# Tuning a nanobody against a bacterial cytotoxin

The target is a bacterial cytotoxin, or possibly one domain of it: MRVVLARQVVDFVRRLPPEPKRRLRRALRDLAAQKGDLRALEPPLEGYCRLRVGGYRGVFSYAKRATIECIFAEQRSVVYELLLERVLDRLRSGQE

The starting nanobody, numbered sequentially like the target: EVQLVESGGGLVQAGGSLRLSCVASGIDVEDYMLAWYRQPPGNERDWVATILKDKTVYADSVKGRFTVSRDNAKNTLYLQMNSLEPEDTATYYCWDYDDRIWGQGTLVTVSS

All structures and binding outcomes here are computed, not measured.

## Round 1

In the nanobody, K53 forms a salt bridge with target E81, and W95 rests against target E42. Is K to N at position 53, with W to H at position 95, an improvement or a regression?

A large predicted improvement, making this variant the incumbent, the design to beat. N53 hydrogen-bonds to E81, and H95 still touches E42. Binder W102 now reaches E42 too, perhaps because histidine leaves more room, though either substitution could drive the gain.

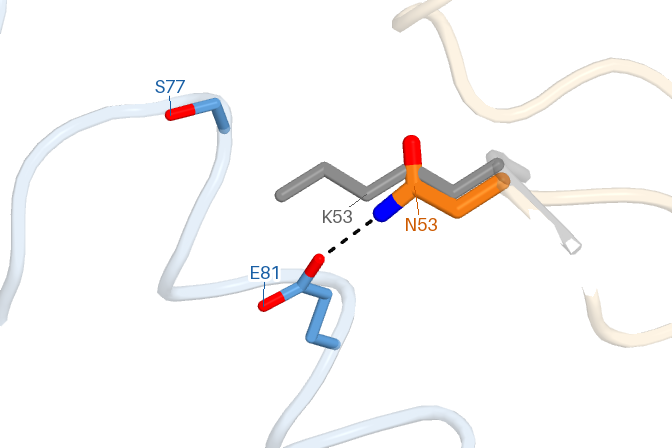
K to N at position 53 near target S77 and E81, with the old side chain gray, the new one orange and target residues blue. Dashes in these pictures mark polar contacts in a single prediction; some don't hold up in repeat predictions, and the text doesn't count them.

## Round 2

Binder M33 touches target L45 and Y80, while H95 meets target E42. Does M to I at position 33, with H to T at position 95, come out better, worse or tied?

Worse, by prediction. I33 keeps only Y80, and T95 has no steady target contact. Threonine may be too short to reach E42.

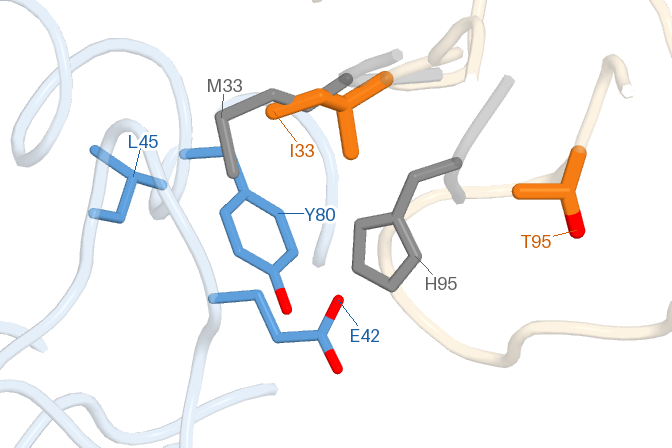
M to I at position 33 and H to T at position 95, with target E42, L45 and Y80.

## Round 3

Binder V57 sits against target L84 and L88. Binder D98 forms salt bridges with target R50 and R57 and hydrogen-bonds to Y80. Would V to P at position 57, with D to G at position 98, make the nanobody bind any differently?

Yes, far more weakly in the model, with no reliable bound structure. Glycine removes the charge that suits those arginines, and proline may distort the backbone.

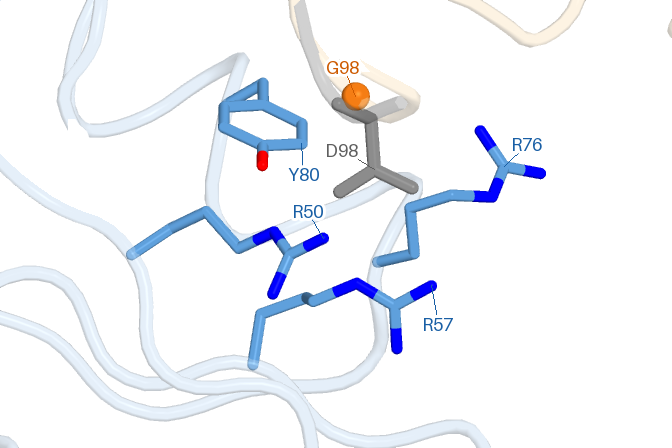
D to G at position 98, overlaid on the earlier pose, with target R50, R57, R76 and Y80.

## Round 4

Binder Y32 and D98 both lean on target R76. How would Y to F at position 32, with D to S at position 98, change the interaction?

It is predicted to weaken sharply, leaving the nanobody's placement uncertain. Serine can hydrogen-bond but cannot replace aspartate's salt bridges, a plausible cause, although tyrosine's lost hydroxyl may also matter.

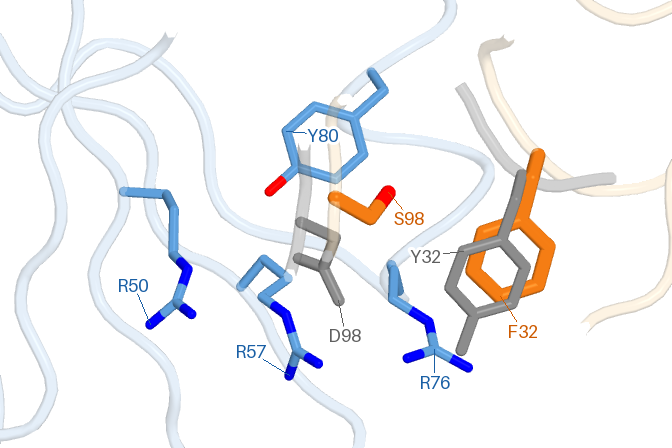
D to S at position 98 and Y to F at position 32, with target R50, R57, R76 and Y80.

## Round 5

Binder V57 contacts target L84 and L88, and D99 pairs with target R52. Is V to I at position 57, with D to N at position 99, a step forward or back?

A predicted step forward, and both substitutions join the incumbent. I57 touches only L88, while binder M33 picks up L84. N99 holds R52 through a hydrogen bond, so a charge seems unnecessary here. These contacts don't clearly explain the gain.

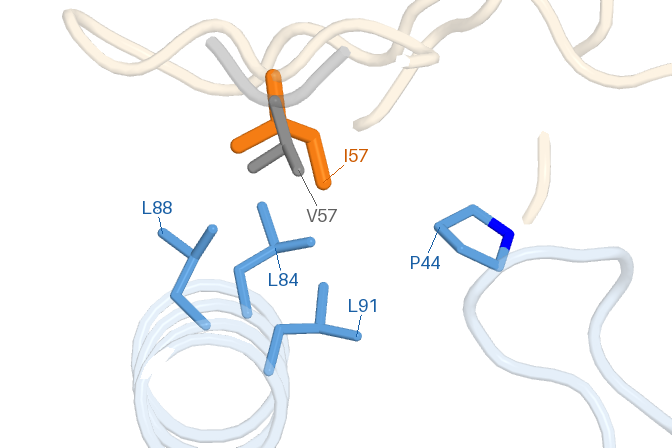
V to I at position 57, with target P44, L84, L88 and L91.

## Round 6

Binder L52 nestles against target Y80, E81 and L84. Binder Y97 touches target E42 and L45 and hydrogen-bonds to the P43 backbone. Is L to H at position 52, with Y to L at position 97, better, worse or a tie?

Far worse in the prediction, which finds no convincing complex. Histidine may be too polar for that helix face, and leucine lacks tyrosine's ring and hydroxyl.

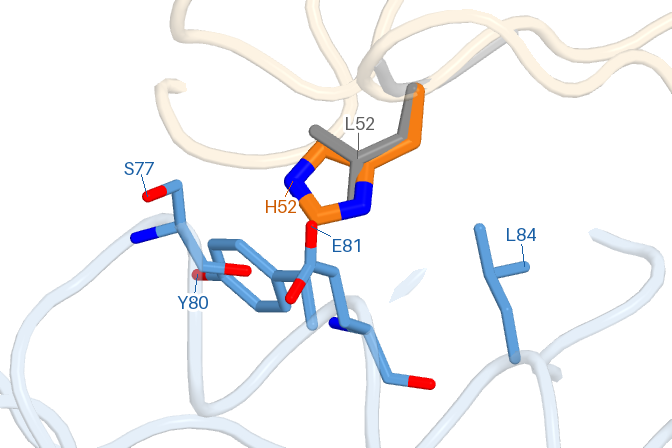
L to H at position 52, overlaid on the earlier pose, with target S77, Y80, E81 and L84.

## Round 7

Binder Y32 lies against target R76, while K55 only grazes target E85. Would Y to W at position 32, with K to N at position 55, alter binding?

Yes, the expected binding is much weaker, and the new contacts cannot be trusted. Tryptophan might crowd R76, while asparagine gives up a positive charge near E85.

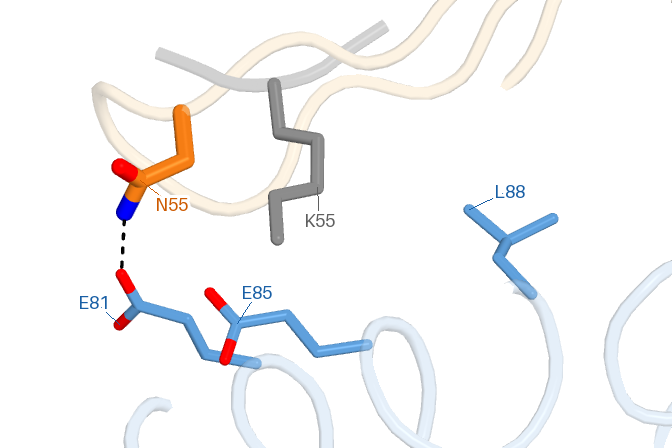
K to N at position 55, with target E81, E85 and L88.

## Round 8

Binder L52 and D98 both touch target Y80, and D98 also pairs with target R50 and R57. What would L to F at position 52, with D to A at position 98, do to the interaction?

The model has it weakening greatly, with no dependable arrangement. Losing the carboxylate is again a suspect, though phenylalanine's bulk could contribute.

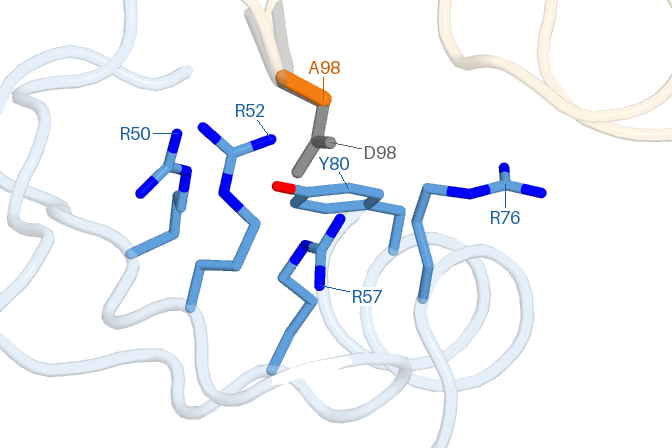
D to A at position 98, overlaid on the earlier pose, with target R50, R52, R57, R76 and Y80.

## Round 9

Binder Y97 lines the target loop around P43, and D98 engages target R50 and R57. Is Y to R at position 97, with D to W at position 98, an improvement or a regression?

A large predicted regression, without a credible bound structure. Adding a positive charge and removing a negative one probably suits this arginine-rich surface poorly.

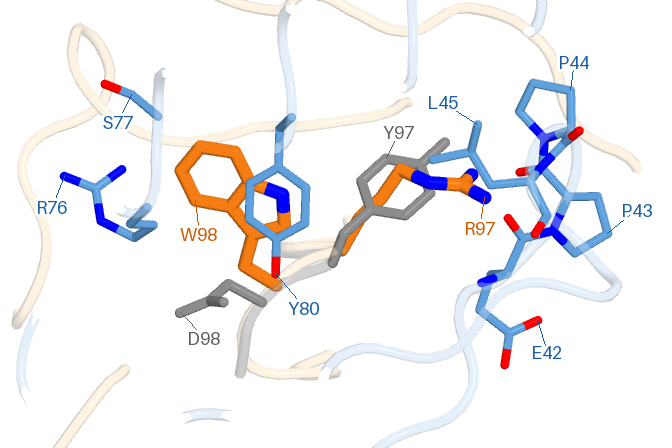
Y to R at position 97 and D to W at position 98, overlaid on the earlier pose, with target residues including E42, P43, R76 and Y80.

## Round 10

Binder N53 hydrogen-bonds to target E81, and H95 touches target E42. Does N to R at position 53, with H to W at position 95, beat, trail or tie the incumbent?

It trails far behind in predicted binding. R53 forms a salt bridge with E81 and W95 touches E42, but binder W102 loses E42. This nearly reverses round 1, suggesting that an E81 salt bridge matters less than the fit of the smaller pair.

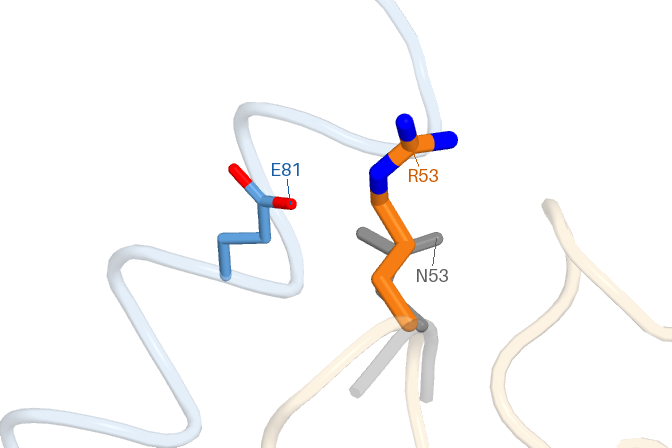
N to R at position 53, with target E81.

## Round 11

Binder M33 fits among target L45, Y80 and L84, while K55 brushes target E85. Would M to W at position 33, with K to W at position 55, make any difference?

Yes, modelled binding is far weaker, and no clear pose emerges. A rigid tryptophan may not fit where flexible methionine does, but either substitution could be responsible.

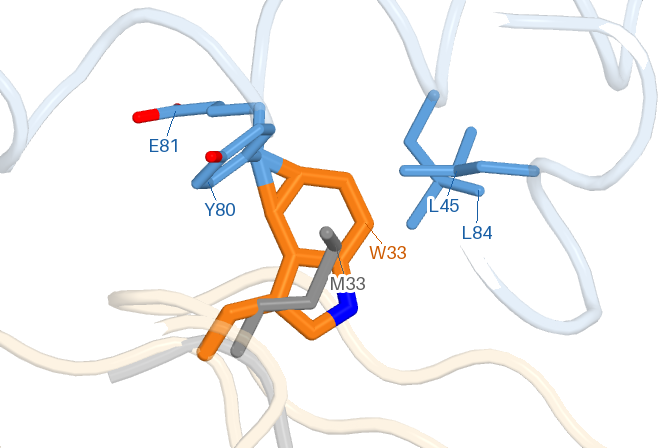
M to W at position 33, with target L45, Y80, E81 and L84.

## Round 12

Binder D98 pairs with target R50 and R57. Binder R100 pairs with target E42 and hydrogen-bonds to the A40 backbone. How would D to L at position 98, with R to K at position 100, affect the interaction?

It would be expected to weaken greatly, and the complex is unresolved. Lysine preserves its position's charge, so suspicion falls mainly on a greasy leucine among arginines.

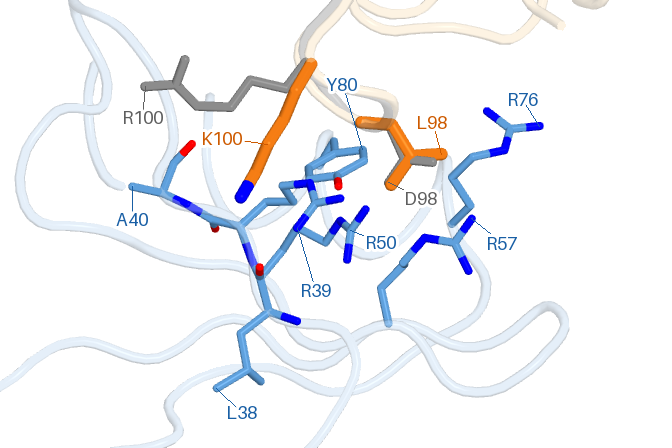
D to L at position 98 and R to K at position 100, overlaid on the earlier pose, with target residues including A40, R50 and R57.

## Round 13

Binder Y32 rests on target R76, and N53 hydrogen-bonds to target E81. Is Y to G at position 32, with N to L at position 53, an advance or a setback?

A large computed setback. Both new residues only skim those partners, probably because glycine has no side chain and leucine's cannot hydrogen-bond.

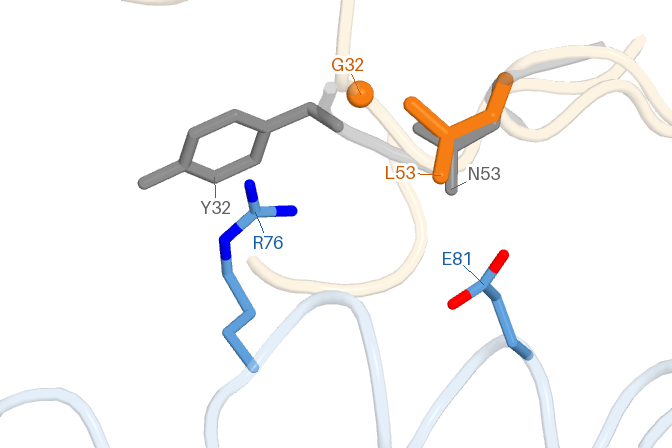
N to L at position 53 and Y to G at position 32, with target R76 and E81.

## Round 14

Binder M33 touches target L45, Y80 and L84, while R100 engages target A40 and E42. Is M to L at position 33, with R to G at position 100, better, worse or level?

Better, by prediction, and this becomes the incumbent. L33 keeps only Y80, and G100 just grazes target R39. The thinner contacts don't explain the gain, though removing a positive charge near R39 might ease repulsion.

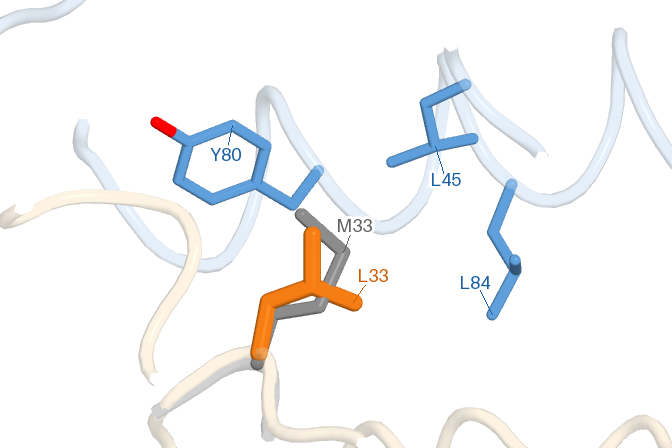
M to L at position 33, with target L45, Y80 and L84.

## Round 15

Binder I57 touches target L88, and Y97 holds target E42, P43 and L45. Would I to Y at position 57, with Y to V at position 97, change binding?

Yes, it is predicted to be much weaker. Y57 adds target L84 and a hydrogen bond to E85, but V97 makes only glancing contact with target R39 and L41. Losing tyrosine's hold on the loop likely outweighs those additions.

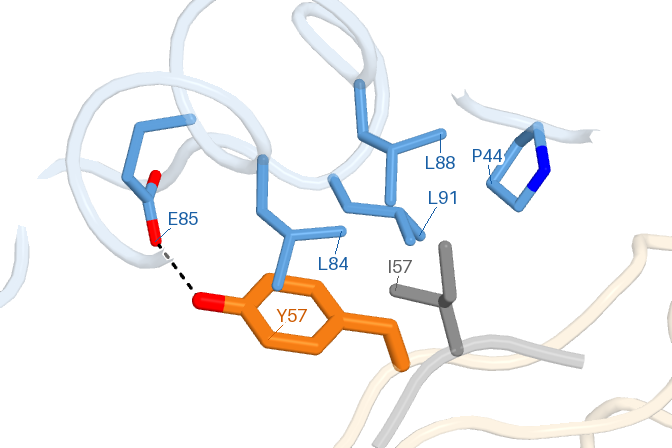
I to Y at position 57, with target P44, L84, E85, L88 and L91.

## Round 16

Binder D98 bonds with target R50, R57 and Y80, and N99 with target R39 and R52. How would D to P at position 98, with N to Y at position 99, change the interaction?

The computed interaction weakens drastically, with no trustworthy placement. Proline removes the charge and may bend the CDR3 loop, while tyrosine could crowd R52.

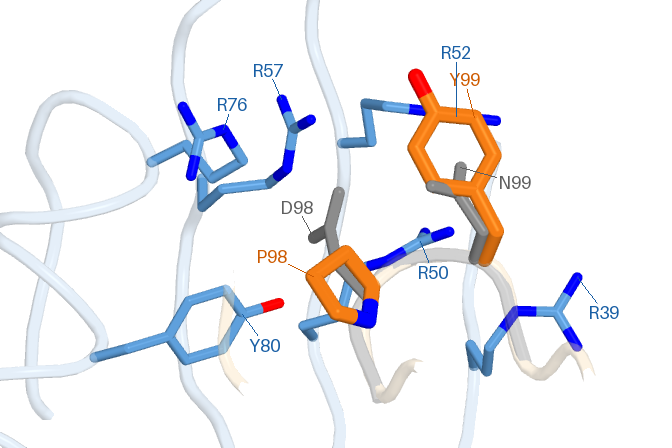
D to P at position 98 and N to Y at position 99, overlaid on the earlier pose, with target residues including R39, R50, R52 and R57.

## Round 17

Binder D31 holds target R76 by a salt bridge and a backbone hydrogen bond, and L52 touches target Y80 and E81. Is D to E at position 31, with L to P at position 52, an improvement or a regression?

A predicted regression. E31 keeps only the backbone bond, P52 shifts to target L84, and binder K55 loses its salt bridge with target E85. Glutamate may be too long, and proline may reshape CDR2.

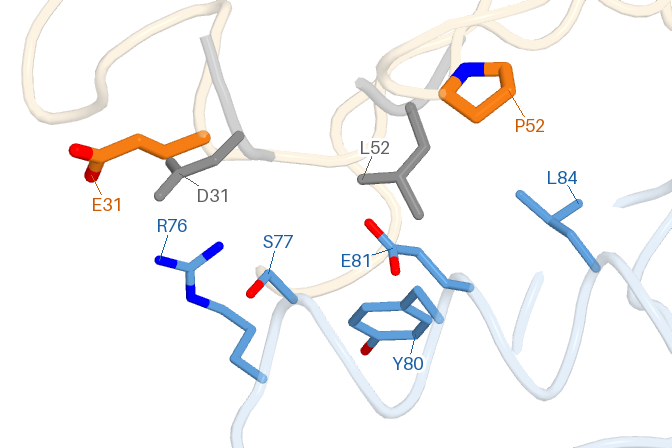
L to P at position 52 and D to E at position 31, with target R76, S77, Y80, E81 and L84.

## What this target wants

The best design comes from round 14 and is predicted to bind far better than the start. It carries L33, N53, I57, H95, N99 and G100: EVQLVESGGGLVQAGGSLRLSCVASGIDVEDYLLAWYRQPPGNERDWVATILNDKTIYADSVKGRFTVSRDNAKNTLYLQMNSLEPEDTATYYCHDYDNGIWGQGTLVTVSS

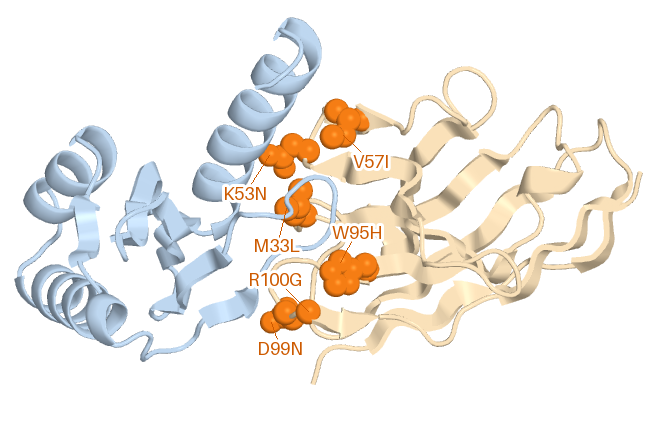
The final complex, with the target pale blue, the binder pale orange and side chains that differ from the start as orange spheres.

Substitutions always come in pairs here, so preferences at single positions are inferences. Most consistently, the predictions favor aspartate at binder position 98, facing target R50, R57 and Y80. Every variant without it fares far worse. They also favor tyrosines at 97 and 32, against the target's P43 loop and R76 respectively, and aspartate at 31. Framework residues Y37 and W47 also cover that loop, but are untested.

Along the target helix from Y80 to L88, the predictions favor medium-sized hydrophobic side chains at binder positions 33, 52 and 57, with asparagine at 53 and lysine at 55 meeting its glutamates. In CDR3, they favor histidine at 95, while 99 and 100 can do without charge.

The predictions argue against tryptophan at 32 or 33, proline in the contact loops, and assuming that an extra salt bridge makes a better binder.